The binder covered a largely helical surface of cyclin dependent kinase 2 interacting protein, where leucines, tyrosines, a methionine and small serines lie between acidic side chains and a proline-containing loop.

Target sequence: LLAKTLGIATPRKPVLCVSARKIKDNAADWHNLIMKWETLNDAGFTTASNIANLKVSLLSKDKVQLESSSSASSEKEEPYPEYNEELETLCEELQATLNALTKIQVKMEKLSSTTKGICELENYHYGEETKRPLLFHTWPTTHFYEVSQKLSDMYRKELLLKQTVVEELAHSSDHDLILSYLSMWLYQPYLESDSKLHLESMLLETGHRAL

Starting sequence of the 68-residue minibinder: SAERLLNIALDFLRSRGLEEEAERVREEYEKNGILEATVLFFKSLGYKDVEVFRDDDGIMSLRISPKR

Computed backbone of the complex, before any changes:
């Protein structure tokens, strides 16, 4: 009776207990990082929208000024970059948000590296054995790494898209392009629809979620 | 630039194996511009209702429904 349960009642070697603890802690870290990312994405969208609306307002003002000055154009504005303290403040805010998102993605890569190391330790310990004890319920250790890599890759690609938006939004004068940048920021197309499912499955597997 | 954003979107679709969709998005860009290409891009990813509108005050808004 007691010995028939697959690995549940069997004592684990100390190295497997350490690996299980690390993977369980990494799952909580994944959850926290993704929650922080979404909070930053919402804040960044507000900032980007404010930049966009300010840009649209400034472009309309410039157009009206040109039409009016066709009759009195002896005083020319100097050829400056458009200086606006509000615009500069918003751009600095968006850059700070991007920097925070970058730090999150670096931490995601660290979680993936930790899981890779656990897979390598398991390979060294068991060698070519085809059956290995599970650390939890149904996932082999390699599946934790596969999920971690998928998540890290999605967020890395999304970060590159957000970098493009930060670099170009304030310099764009095309309303359609501005709106396209906002939509890309808001809807995060590189984050595949099943990324939340991957996270929830990992939390269930490692015991952070009740069945 | 519009072309930089377009190339990012095309690279994404192609990396997902959505070659026909990428070609349609590129054609949409050439015909109608970056906004229409962006709308088609989201539709290609499964977003059901993608709307762009401008209110009477000229403020532009974008609505994209969740994926199906």
């Amino acid at each position: 009776l007691l010995a028939k349960t697959l690995g549940i009642a069997t004592p684990r070697k100390p190295v497997l207990c350490v690996s299980a603890r690390k993977i369980k802690d990494n799952a909580a870290d994944w959850h926290n990082l993704i929650m922080k990312w979404e909070t930053l994405n919402d804040a960044g969208f507000t900032t980007a929208s404010n930049i966009a609306n300010l840009k649209v307002s400034l472009l309309s003002k410039d157009k009206v000024q040109l039409e009016s000055s066709s009759s009195a154009s002896s005083e020319k504005e100097e050829p400056y970059p458009e200086y606006n303290e509000e615009l500069e403040t918003l751009c600095e805010e968006l850059q700070a948000t991007l920097n925070a998102l970058t730090k999150i993605q670096v931490k995601m890569e660290k979680l993936s590296s930790t899981t890779k190391g656990i897979c390598e330790l398991e390979n060294y310990h068991y060698g070519e054995e085809t059956k290995r004890p599970l650390l939890f319920h149904t996932w082999p250790t390699t599946h934790f790494y596969e999920v971690s890599q998928k998540l890290s890759d999605m967020y890395r690609k999304e970060l590159l898209l957000k970098q493009t938006v930060v670099e170009e939004l304030a310099h764009s004068s095309d309303h359609d392009l501005i709106l396209s940048y906002l939509s890309m920021w808001l809807y995060q197309p590189y984050l595949e629809s099943d990324s939340k499912l991957h996270l929830e499955s990992m939390l269930l597997e490692t015991g952070h979620r009740a069945l | 630039s519009a072309e930089r954003l377009l190339n990012i979107a095309l690279d994404f679709l192609r990396s997902r194996g959505l070659e026909e969709e990428a070609e349609r998005v590129r054609e949409e860009y050439e015909k109608n511009g970056i906004l229409e290409a962006t709308v088609l891009f989201f539709k290609s990813l499964g977003y059901k209702d993608v709307e762009v509108f401008r209110d009477d005050d000229g403020i532009m808004s974008l609505r994209i429904s969740p994926k199906r």

All structures and effects described here were computed, not measured in experiments.

The first mutant carried alanine in place of Leu5 and serine in place of Leu35. Relative to the starting design, it was predicted to strongly disfavor complex formation. Leu5, in the binder's first helix, had rested against the target's Ser180, Tyr181 and Met184, and Leu35, in the third helix, against Asp176 and Leu179. The mutant could not be placed reliably on the target, probably because too much nonpolar surface was gone, and was dropped.

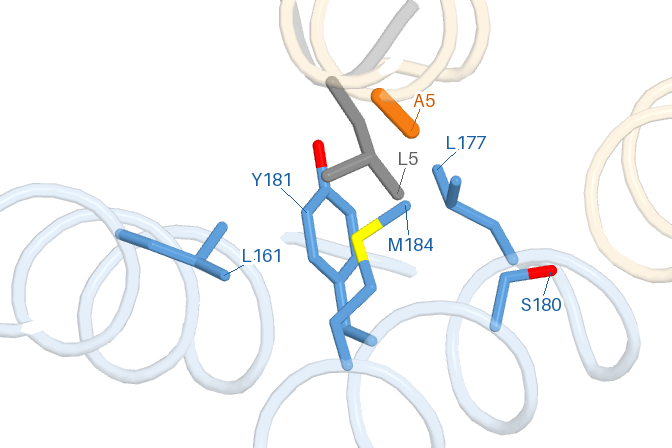
Alanine (orange) in place of Leu5 (gray), near target Ser180, Tyr181 and Met184 (blue). Throughout, dashed lines are the polar contacts of just the one model drawn; some don't hold up in repeat predictions, and the text doesn't count them.

The mutant with glutamine in place of Ala9 and isoleucine in place of Leu62 was predicted to be a much stronger binder than the start. Before and after, position 9 in the first helix only grazed the target's Met184. In the second strand, Ile62 touched the target's Leu179 and Ser183 more lightly than leucine had. These contacts did not explain the gain, but the mutant became the best design so far.

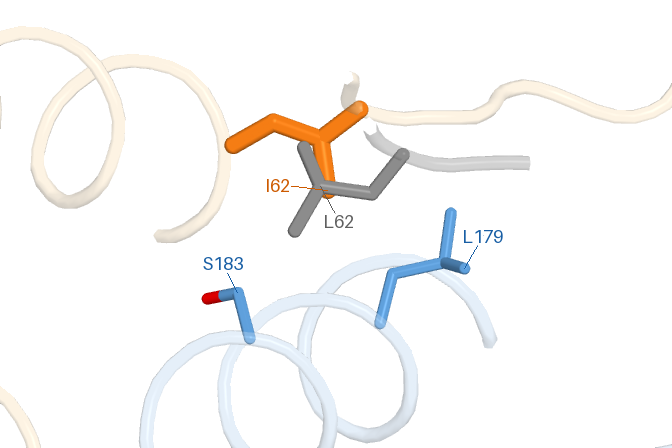
Isoleucine in place of Leu62, near target Leu179 and Ser183.

With leucine in place of Arg16 and phenylalanine in place of Leu35, the modelled complex formed less readily than with the best design so far. Leu16, in the first helix, brushed the target's Glu192, where arginine had made no lasting contact. Phe35 kept leucine's target partners, Asp176 and Leu179. Either losing a positive charge near a glutamate or adding a bulky ring might have been responsible, and neither mutation was kept.

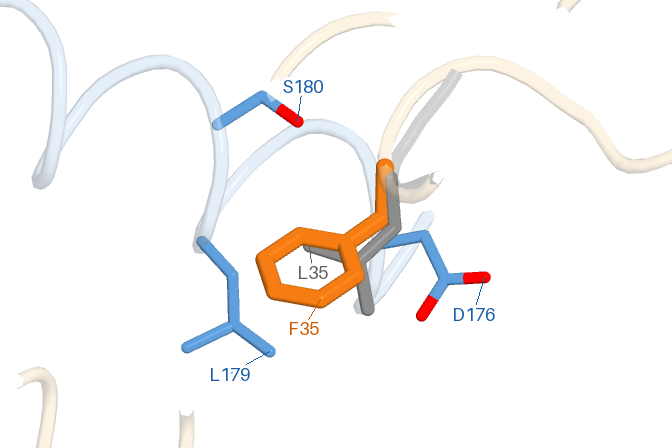
Phenylalanine in place of Leu35, near target Asp176 and Leu179.

The computed verdict on isoleucine in place of Phe12 and leucine in place of Val52 was improved binding. In the first helix, Ile12 met the target's Pro189 and Tyr190, as phenylalanine had. In the first strand, the longer Leu52 reached the target's Leu179 and Ser183, whereas valine had lacked a consistent partner. That reach may have helped, although the first helix also gained contacts. Both mutations were carried forward.

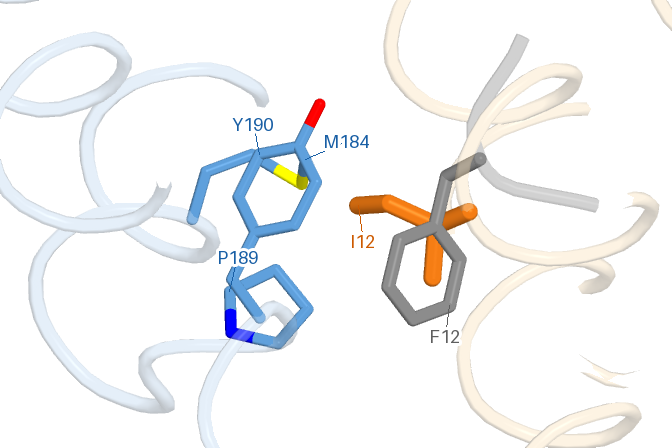
Isoleucine in place of Phe12, near target Pro189 and Tyr190.

As long as it included tyrosine in place of Phe41 and valine in place of Leu45, the binder was expected to track the best design so far closely. Both positions lie in the third helix. Tyr41 kept phenylalanine's contact with the target's Met184 but not with Pro189, and Val45 lost leucine's faint touch on that proline. Those contacts apparently mattered little, and the pair was set aside.

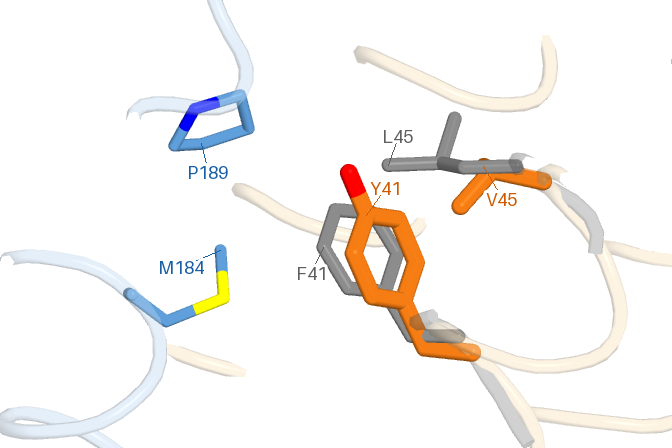
Tyrosine in place of Phe41 and valine in place of Leu45, near target Met184 and Pro189.

The binder bearing leucine in place of Phe53 and glutamine in place of Met60 was predicted to stick about as well as the best design so far. Position 53, in the first strand, gave up a glancing contact with the target's Leu179. Met60, in the second, had lain against the target's His175, Ile178 and Leu179, with a backbone hydrogen bond to Asn53, while glutamine only skimmed Asp176 and Leu179. The contacts did not explain why this cost so little. Neither mutation was retained.

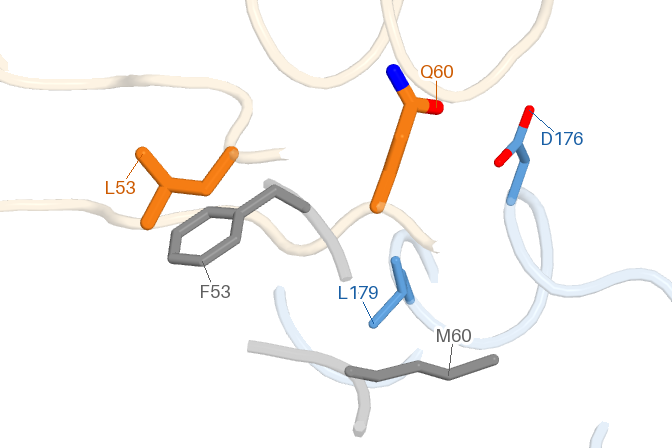
Glutamine in place of Met60 and leucine in place of Phe53, near target Asp176 and Leu179, with the old binder laid onto the new pose.

Relative to the best design so far, methionine in place of Ile64 seemed to favor complex formation in the model. Both versions of this loop residue leaned on the target's Tyr187 and made a backbone hydrogen bond to it. Meanwhile, the binder's Met60 shifted from the target's Asn53, His175 and Ile178 to Ser49 and Leu182. Flexible, unbranched methionine may have fitted the tyrosine ring better, and the mutation was kept.

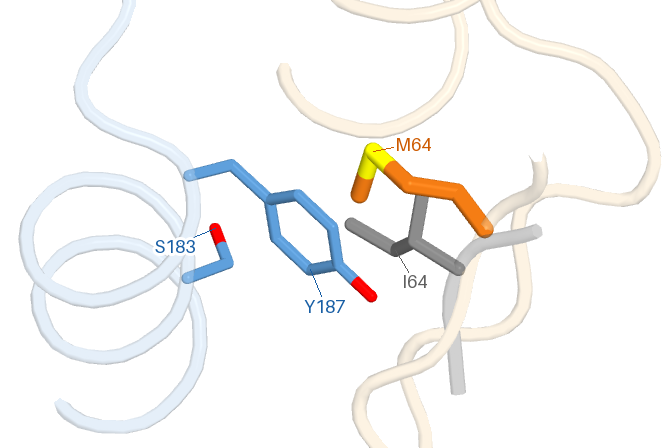
Methionine in place of Ile64, near target Ser183 and Tyr187.

The mutant with threonine in place of Phe41 was about equal to the best design so far in predicted binding. The small side chain lost the ring's contacts with the target's Met184 and Pro189, again suggesting that this position contributed little. Phenylalanine stayed.

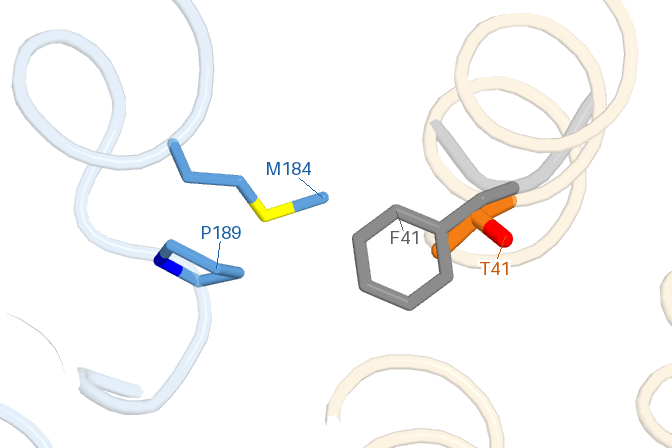
Threonine in place of Phe41, near target Met184 and Pro189.

With asparagine in place of Tyr47, the complex was predicted to form less readily. This binder loop tyrosine had nestled against the target's Tyr187, whereas the shorter, polar asparagine found no stable partner. Losing the contact between two aromatic residues was a likely cause, and tyrosine was retained.

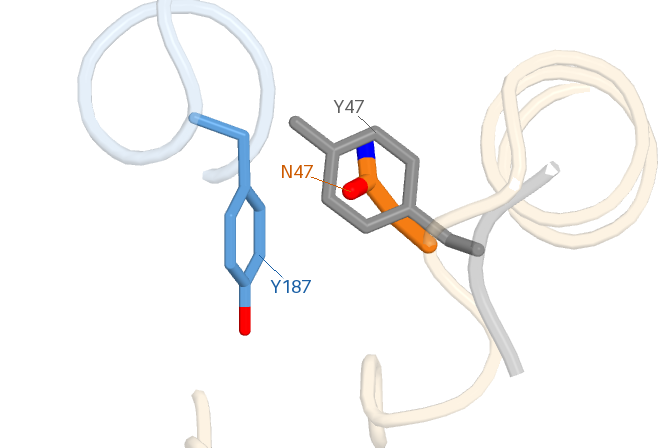
Asparagine in place of Tyr47, near target Tyr187.

The computed verdict on valine in place of Ile62 was essentially unchanged binding. One carbon smaller, valine let go of the target's Phe45 and Leu179 but still met Leu182, Ser183 and Tyr187, which appeared to be enough. The design kept isoleucine.

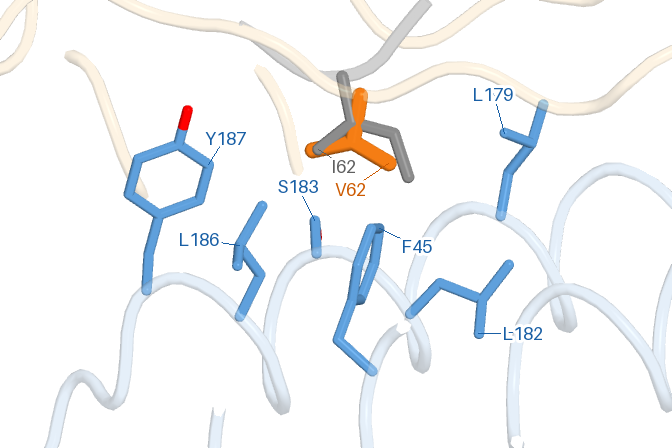
Valine in place of Ile62, near target Phe45, Leu179, Leu182, Ser183 and Tyr187.

With alanine in place of Leu35, the binder was expected to underperform the best design so far. Alanine still touched the target's Asp176 but fell short of Leu179, and the binder's Leu52 lost contact with the target's Ser183. The nonpolar contact between Leu35 and the target leucine probably helped seat the third helix. The mutation was discarded.

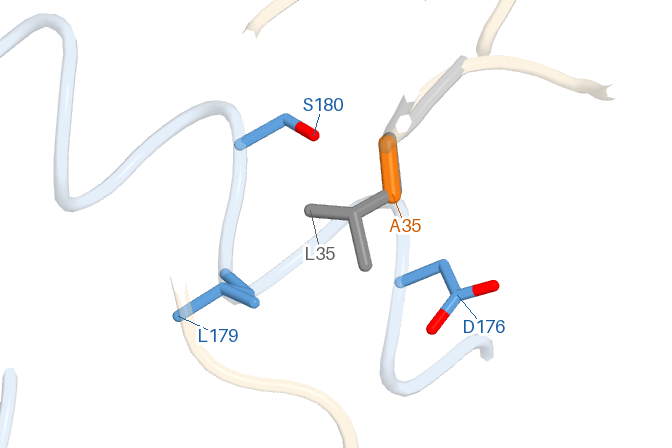
Alanine in place of Leu35, near target Asp176 and Leu179.

The binder bearing serine in place of Ile12 was predicted to stick less well than the best design so far. Serine remained beside the target's Tyr190 but lost Pro189. Phenylalanine and isoleucine had each covered both rings, so this spot seemed to suit a sizeable nonpolar side chain. Isoleucine stayed.

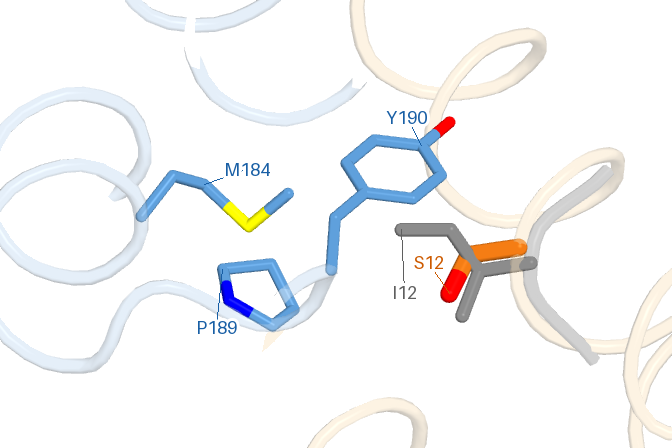
Serine in place of Ile12, near target Pro189 and Tyr190.

Relative to the best design so far, tyrosine in place of Met60 and histidine in place of Lys67 seemed to leave modelled complex formation unaffected. Tyr60 kept the target's Leu179 and Leu182 and traded Ser49 for Ala52, Asn53, Val56, Ile178 and a hydrogen bond to His175. In the binder's tail, His67 lost lysine's fleeting contact with the target's Glu192. The broader footprint brought no evident benefit, and the pair was not adopted.

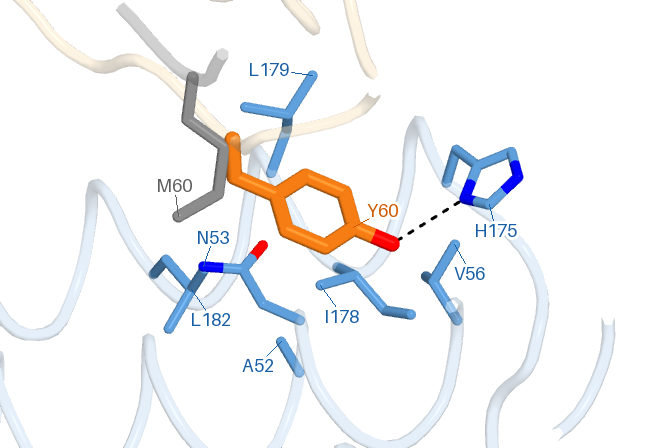
Tyrosine in place of Met60, near target Asn53, His175, Leu179 and Leu182.

The mutant with valine in place of Leu5 and proline in place of Leu45 was predicted to be a far weaker binder than the best design so far. Leu5 had spanned the target's Leu177, Ser180, Tyr181 and Met184, but valine reached only Tyr181 and lost the backbone hydrogen bond to it. Pro45 lost a marginal contact with the target's Pro189 and, lacking a backbone amide hydrogen, may have distorted the third helix. Either mutation could have done the damage, and both were dropped.

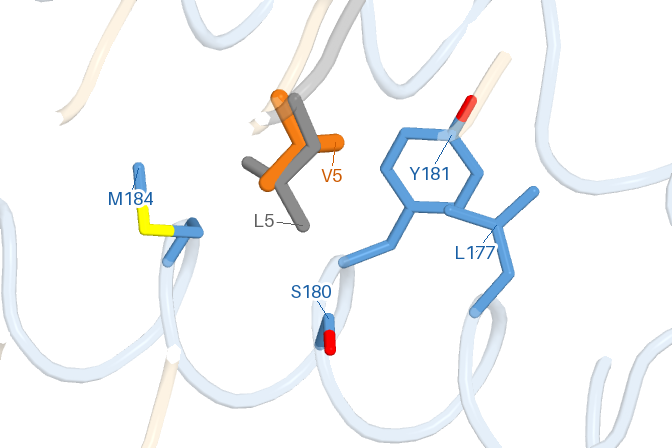
Valine in place of Leu5, near target Leu177, Ser180, Tyr181 and Met184.

With leucine in place of Phe41, the modelled complex formed about as readily as before. Leucine held on to the target's Met184 but not Pro189, as tyrosine had done at this seemingly tolerant position. The mutation was not carried forward.

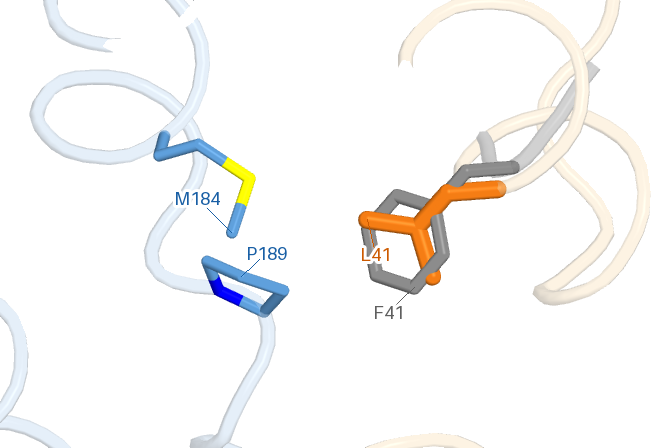
Leucine in place of Phe41, near target Met184 and Pro189.

The best design overall combined Gln9, Ile12, Leu52, Ile62 and Met64, and was predicted to bind far better than the start.

Its sequence: SAERLLNIQLDILRSRGLEEEAERVREEYEKNGILEATVLFFKSLGYKDVELFRDDDGIMSIRMSPKR

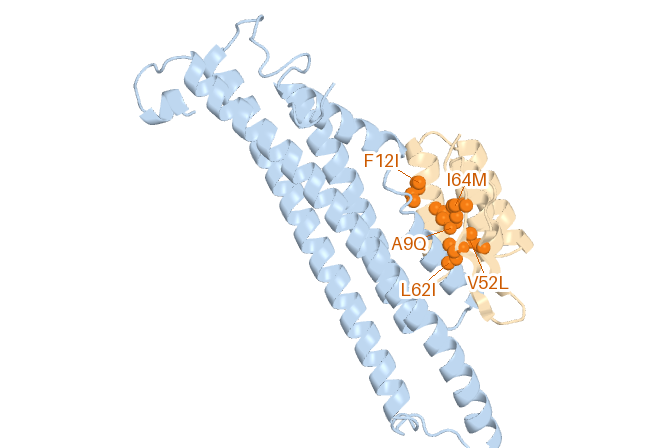
The final complex, with the target in pale blue, the binder in pale orange and the side chains that differ from the start as orange spheres.

The predictions favored a binder that covered the target from Leu177 to Tyr190 with sizeable, mostly nonpolar side chains. That meant leucine at position 5 against the target's Tyr181 and Met184, isoleucine at 12 against Pro189 and Tyr190, and leucine at 35 against Leu179. Around the target's Ser183 and Tyr187, they favored tyrosine at 47, leucine at 52, isoleucine or valine at 62 and methionine at 64, although the evidence for positions 5 and 52 came only from paired mutations. The binder's Arg4 formed salt bridges with the target's Glu167 and Glu168, and its Thr38 hydrogen bonded to Ser180, but neither was varied.

Binder positions 41 and 60 tolerated quite different side chains, so more contact did not always mean better predicted binding. The predictions argued against small or polar replacements at 12, 35 and 47 and, less certainly, against shortening Leu5 or putting proline in the third helix.